Nanobody substitutions against a gammaproteobacterial acetyltransferase

The target is an acetyltransferase from Gammaproteobacteria, possibly a single domain of it: MLLKESNGGHIVEIERYHDLCDPIKSHVEGCLEYGEELQDAELFEKSGLTFLSGEPLPRCWTDPHYRDHEIRSRARS

The starting binder is a nanobody, numbered sequentially along its chain: QVQLQESGGGLVQAGGSLRLSCKASGISLRNYLMTWYRQAPGKERELVALIDDYGQTFTVDSVKGRFTISRDNVQNTVYLEMNNLKPEDTAVYYCNAIDPDSSEEYWGQGTQVTVSS

All structures and binding outcomes here come from a model, and none has been measured.

The first candidate is F58W. The binder's Phe58, in CDR2, rests against the target's Phe51, Glu55 and Pro58. The prediction shows no real change from the running best, which remains the starting design. Tryptophan keeps the same partners, and the binder's framework Leu47 picks up the target's Met1. There seems to be room for the larger ring, but no clear reward.

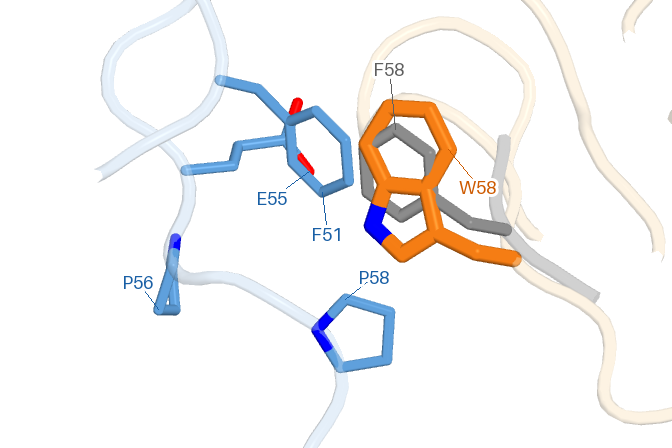
F58W beside the target's Phe51, Glu55, Pro56 and Pro58, with the old side chain gray, the new one orange and target residues blue. Throughout, dashed lines are the polar contacts of just the one model drawn; the discussion ignores those that don't recur across predictions.

Next is L50Y, at a CDR2 leucine that lies against the target's Phe51 and Trp61. Following this substitution, the complex shows impaired predicted binding, and Leu50 stays. The model cannot place the candidate reliably, so there are no new contacts to read. A rigid ring with a polar tip may fit poorly where leucine meets these aromatics.

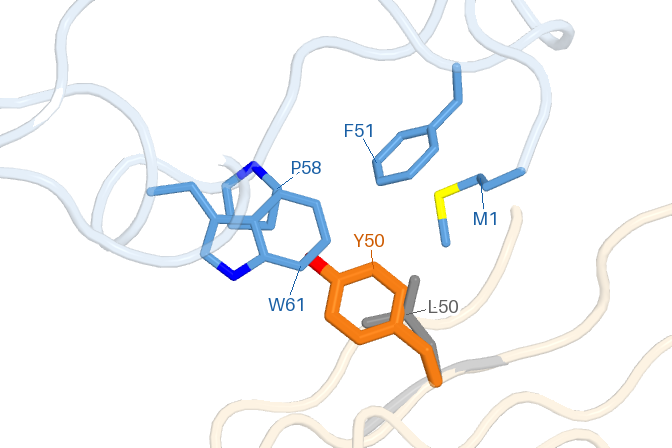
L50Y, laid onto the earlier design's pose, with the target's Met1, Phe51, Pro58 and Trp61.

D52L replaces a CDR2 aspartate that touches the target's Cys21 and Trp61 and hydrogen-bonds to the latter. It appears to impair modelled binding severely and is dropped. No dependable pose emerges. Leucine is close to aspartate in shape but its side chain cannot hydrogen-bond, which suggests that the polar contact matters.

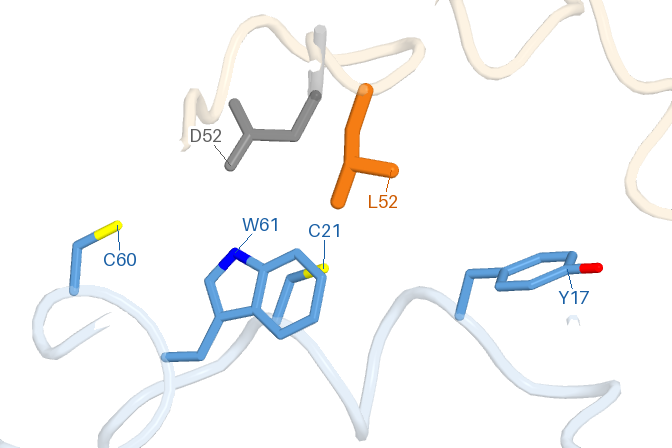
D52L with the target's Tyr17, Cys21, Cys60 and Trp61.

In CDR1, L33V shortens a leucine that leans on the target's helical Tyr17. When you put valine into the binder here, predicted affinity falls, so Leu33 is kept. The binding geometry is uncertain, but valine branches closer to the backbone and may not reach the ring as well.

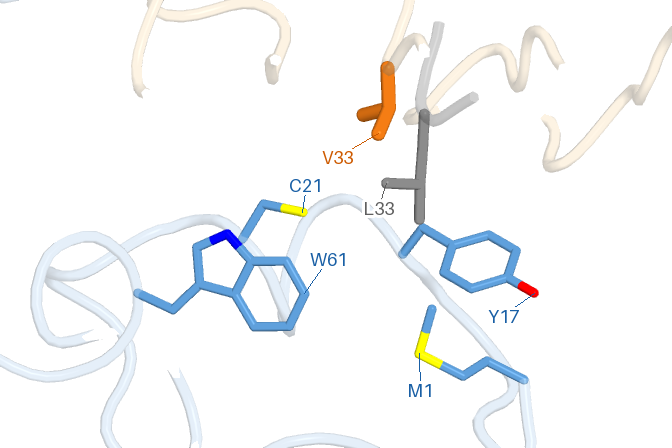
L33V with the target's Met1, Tyr17, Cys21 and Trp61.

L33N gives that same neighbor of the target's Tyr17 a polar side chain. With asparagine in place, computed binding is much weaker than for the running best, which stands. Again the model settles on no trustworthy arrangement. The loss is greater than with valine, so the position probably needs hydrophobic character as well as reach.

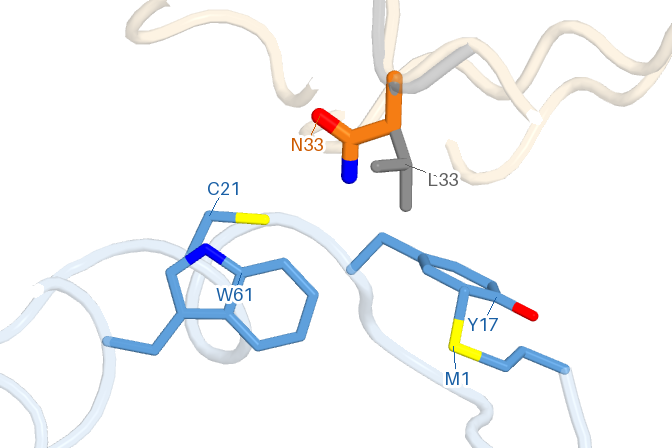
L33N, overlaid on the earlier design's pose, with the target's Met1, Tyr17, Cys21 and Trp61.

D52Y returns to the binder aspartate that sits by the target's Cys21 and bonds to its Trp61. Here predicted binding suffers badly, and Asp52 stays. The candidate cannot be positioned with confidence. Tyrosine can hydrogen-bond, but its hydroxyl lies at the far end of a bulky ring, so the site seems to need a polar group on a short side chain.

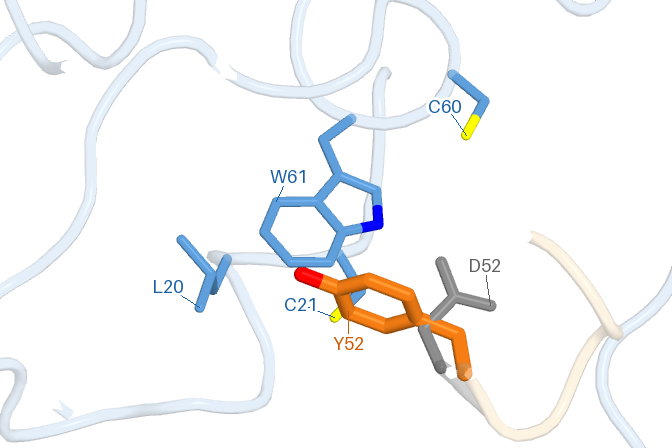
D52Y, set on the earlier design's pose, with the target's Leu20, Cys21, Cys60 and Trp61.

P100I is in CDR3, where the binder's proline touches the target's Tyr17 and makes a backbone-to-backbone hydrogen bond with its His18. The model rates this an improvement, and it becomes the running best. Isoleucine keeps the backbone bond and now packs against the target's Tyr17, His18 and Cys21. The likely gain is fuller coverage of this helix by a branched hydrophobic side chain that extends beyond proline's ring.

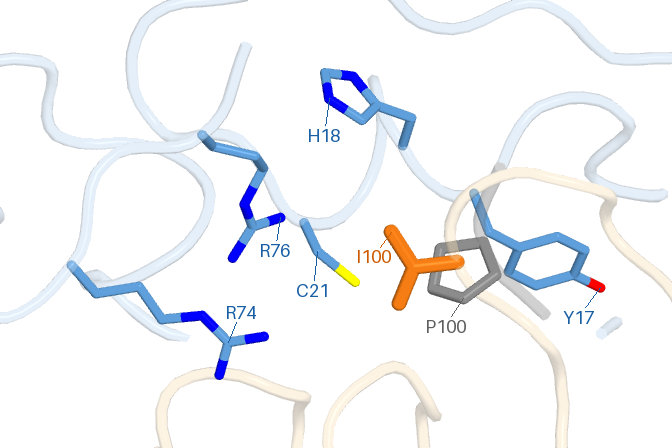
P100I with the target's Tyr17, His18, Cys21, Arg74 and Arg76.

The next candidate pairs F58Y with I100Y. The binder's Phe58 lies on the target's Phe51, Glu55 and Pro58, and its Ile100 on Tyr17, His18 and Cys21. Following these substitutions, modelled binding is greatly impaired, and neither is kept. There is no reliable pose to inspect. Since position 58 has tolerated tryptophan, crowding at 100 is a reasonable suspicion, but the two effects cannot be separated.

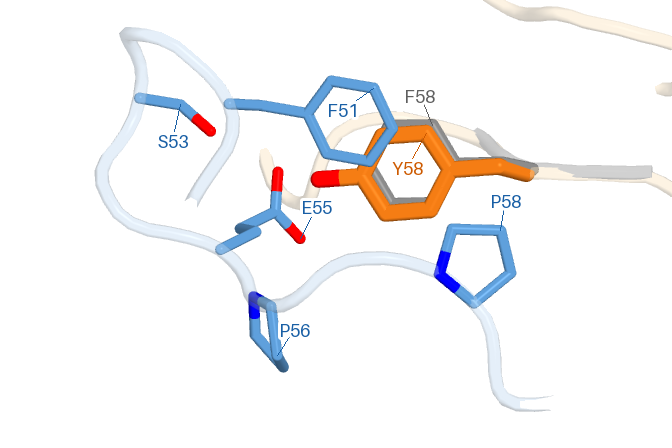
F58Y, laid onto the earlier design's pose, with the target's Phe51, Ser53, Glu55, Pro56 and Pro58.

L33V and L50F then come together. In the running best, Leu33 contacts the target's Tyr17 and Trp61, and Leu50 its Phe51 and Trp61. The pair appears to weaken predicted binding sharply, and both leucines stay. The pose is again unresolved. Valine was unfavorable by itself earlier, and phenylalanine may be too bulky, as tyrosine seemed to be, though its share is unknown.

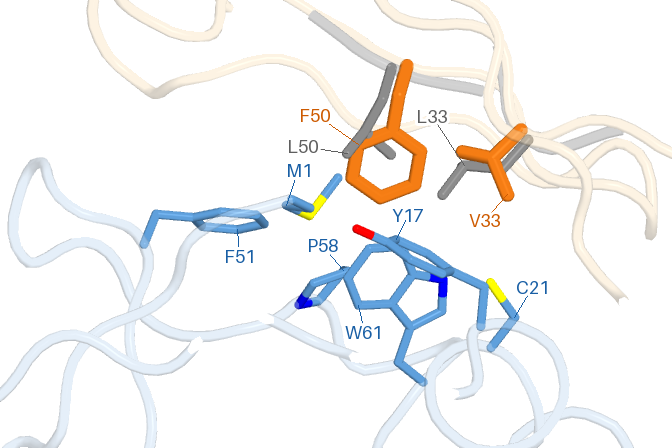
L50F and L33V with the target's Met1, Tyr17, Cys21, Phe51, Pro58 and Trp61.

I100P with S102T restores proline where the binder's Ile100 covers the target's Tyr17, His18 and Cys21, and alters a CDR3 serine with no steady contact. When you put both in, predicted affinity drops, and the running best is retained. Proline keeps the backbone bond but packs only on the target's Tyr17, and Thr102 finds no lasting partner. The binder's Asp101 gains a hydrogen bond to the target's His18, while its Tyr54 loses the target's Arg74. This agrees with the earlier preference for isoleucine, although threonine's effect is not isolated.

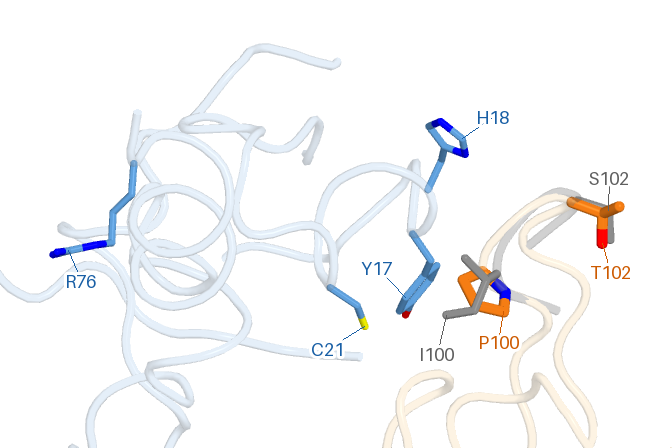
I100P and S102T with the target's Tyr17, His18, Cys21 and Arg76.

G55D changes a CDR2 glycine that has no persistent contact with the target. With aspartate in place, predicted binding is stronger than for the running best, and the substitution is carried forward alongside Ile100. Asp55 makes no steady contact either, and the target's Arg76 actually loses a salt bridge to the binder's Asp53 and packing with its Tyr54. The contacts do not explain the gain. An effect on loop conformation or longer-range electrostatics is possible.

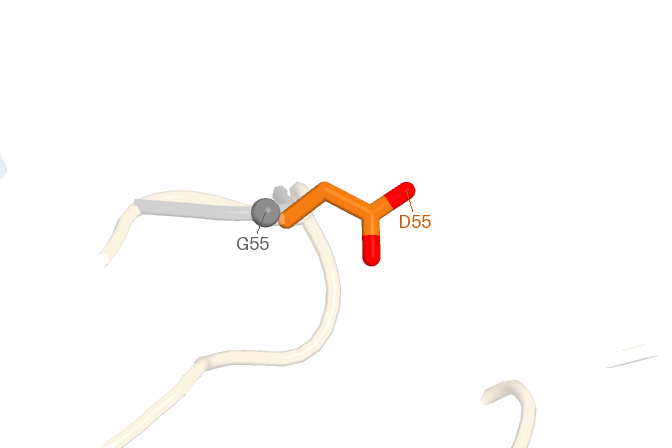
G55D, with no target residue near enough to be drawn.

F58M and I100F alter both the binder's contact with the target's Phe51, Glu55 and Pro58 and its contact with Tyr17, His18 and Cys21. For this pair, computed binding suffers heavily, and both are discarded. The binder shifts on the target. Met58 retains only the target's Phe51, while Phe100 touches Tyr17 and Cys21 but loses His18, backbone bond included. The binder's Gln56 also loses a hydrogen bond to the target's Tyr66. Giving up a flat ring at 58, forcing one in at 100, or both could be responsible.

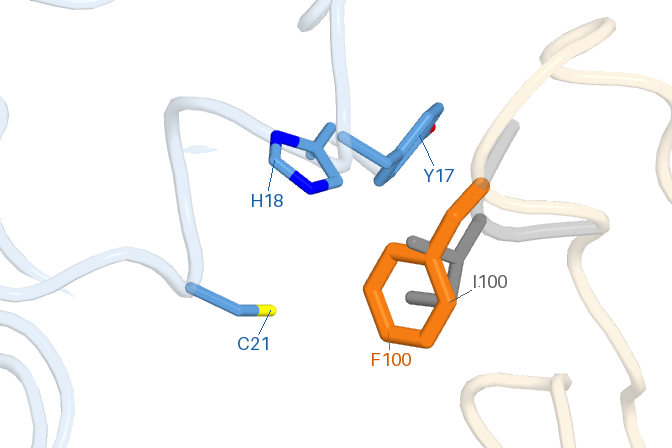
I100F with the target's Tyr17, His18 and Cys21.

D53I replaces a CDR2 aspartate that only grazes the target's Cys21. The prediction is a regression from the running best, so Asp53 remains. Isoleucine makes no steady contact, and so little is lost that the contacts hardly account for the result. Perhaps an exposed hydrophobic group suits this loop less well than a charged one.

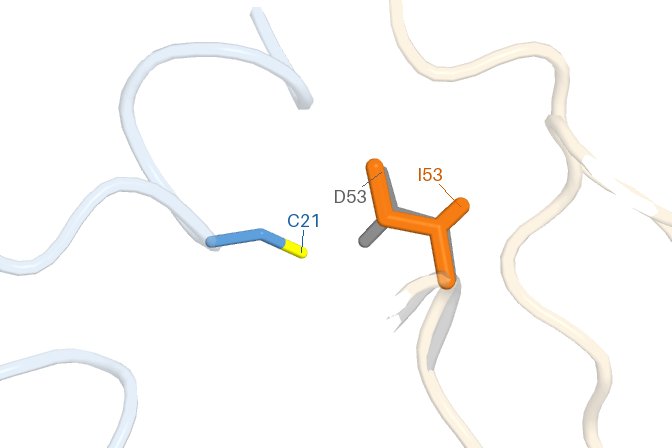
D53I with the target's Cys21.

F58W is tried again, now with S103N. The binder's Phe58 still rests on the target's Phe51, Glu55 and Pro58, while Ser103, in CDR3, touches the target's Tyr17 and hydrogen-bonds to the backbone of its Glu15. Following these substitutions, the complex shows improved predicted binding, and both join the running best. Trp58 keeps the same partners, and the binder's Leu47 again gains the target's Met1. Asn103 still packs on the target's Tyr17 but now bonds to that residue's backbone, which its longer amide may reach more comfortably. F58W alone was neutral in the starting design, which hints at asparagine, but neither substitution is tested alone in this background.

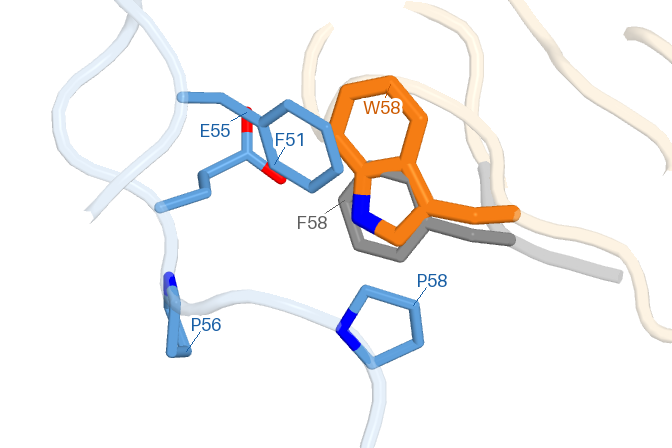
F58W with the target's Phe51, Glu55, Pro56 and Pro58.

D52E adds a methylene to the binder aspartate that hydrogen-bonds to the target's Trp61. It appears to impair binding in the model and is not kept. Glutamate gives up that bond and forms salt bridges with the target's Arg74 and Arg76. Meanwhile the binder's Leu33 moves from the target's Tyr17 and Cys21 to Trp61, and its Ile100 stops packing on the target's His18. The salt bridges apparently do not repay these losses. Taken with leucine and tyrosine, this suggests that position 52 needs both aspartate's polarity and its length.

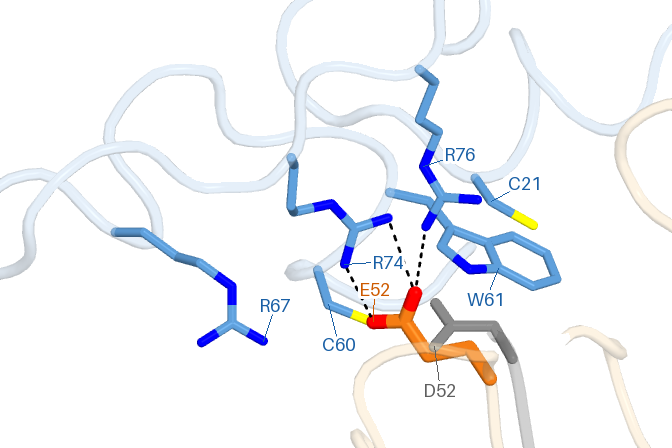
D52E with the target's Cys21, Cys60, Trp61, Arg67, Arg74 and Arg76.

D101Y changes a CDR3 aspartate that just brushes the target's His18. When you put tyrosine there, predicted affinity holds, and the running best keeps Asp101. The ring does pack on the target's His18, and the binder's Leu33 gains the target's Trp61. This may be a peripheral position where extra contact is worth little.

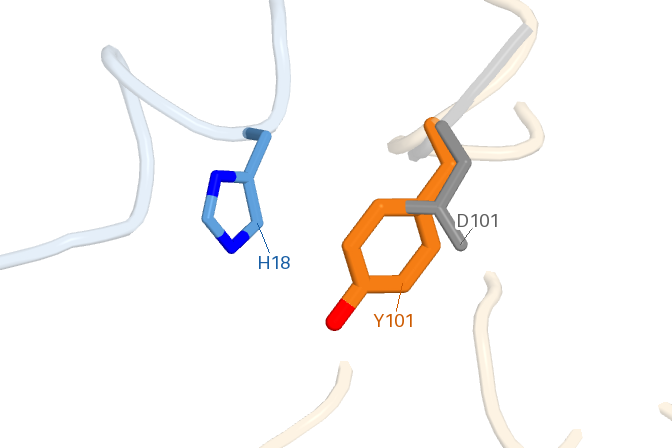
D101Y with the target's His18.

D55G puts glycine back in place of the binder's Asp55, which has no steady partner on the target. With glycine in place, modelled binding is weaker than for the running best, so aspartate stays. Glycine makes no lasting contact either. The preference for aspartate thus holds in both directions, still without an explanation in the contacts.

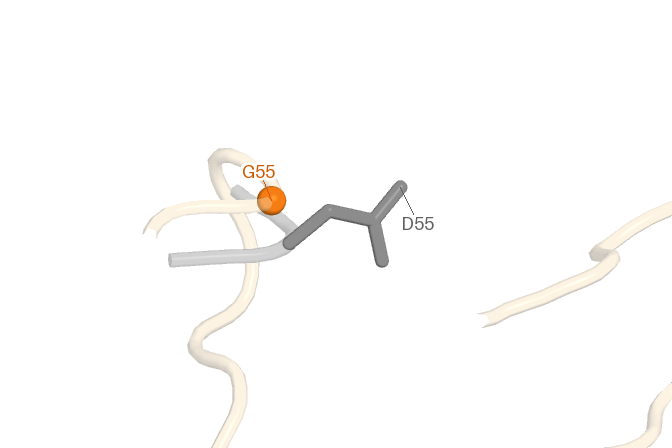
D55G, with no target residue close enough to be shown.

L33F enlarges the binder leucine that now lies against the target's Tyr17 and Cys21. On this substitution, predicted binding suffers, and Leu33 is retained. Phenylalanine keeps both partners and also reaches the target's Met1 and Trp61, but the binder's Leu47 loses Met1. The ring may gain its contacts by disturbing the packing around it. With valine and asparagine also unfavorable, the site seems to want a hydrophobic side chain of leucine's size.

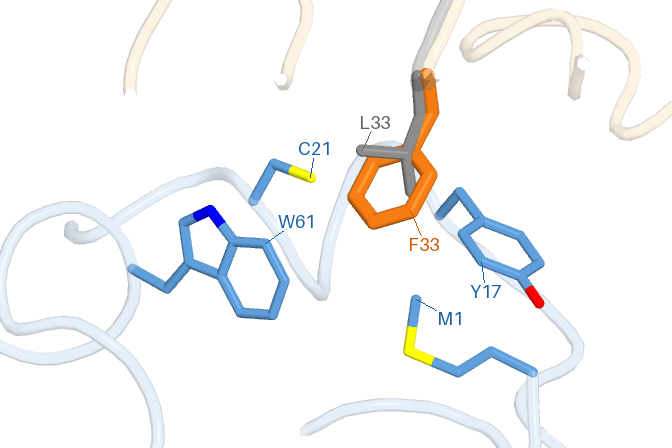
L33F with the target's Met1, Tyr17, Cys21 and Trp61.

The best design overall carries G55D, F58W, P100I and S103N. It is predicted to bind far better than the start, with moderate confidence in the modelled interface. Its sequence is: QVQLQESGGGLVQAGGSLRLSCKASGISLRNYLMTWYRQAPGKERELVALIDDYDQTWTVDSVKGRFTISRDNVQNTVYLEMNNLKPEDTAVYYCNAIDIDSNEEYWGQGTQVTVSS

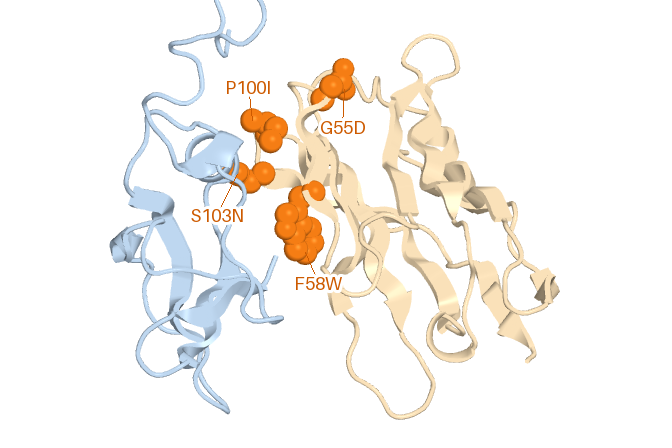
The final complex, with the target pale blue, the binder pale orange and the side chains that differ from the start as orange spheres.

The predictions favor a binder that fits closely over the target's helical Tyr17, His18 and Cys21. That means leucine at binder position 33 and isoleucine at 100, with the backbone bond to the target's His18 intact. The binder's Ile98 and Asn103 also rest on the target's Tyr17, and the asparagine bonds to its backbone.

Around the target's Phe51 and Trp61, they favor leucine at binder position 50, a short aspartate at 52 to hydrogen-bond with the target's Trp61, and tryptophan or phenylalanine at 58 to cover the target's Phe51, Glu55 and Pro58. Aspartate is also preferred at binder positions 53 and 55, despite little or no direct contact. The remaining contacts come from binder residues that were never varied: Leu47 on the target's Met1 and Phe51, Tyr54 on its Arg67 and Arg74, Gln56 on its Cys60 and Tyr66, and Asp61 on its Glu55, despite the like charges.

The predictions disfavor shrinking, enlarging or adding polarity to the binder's Leu33, putting a ring at 50, and making 52 longer or hydrophobic. Aromatics at 100 are suspect too, though they were tried only in pairs. Added contacts, even salt bridges, bring no predicted benefit here when they displace the packing already in place.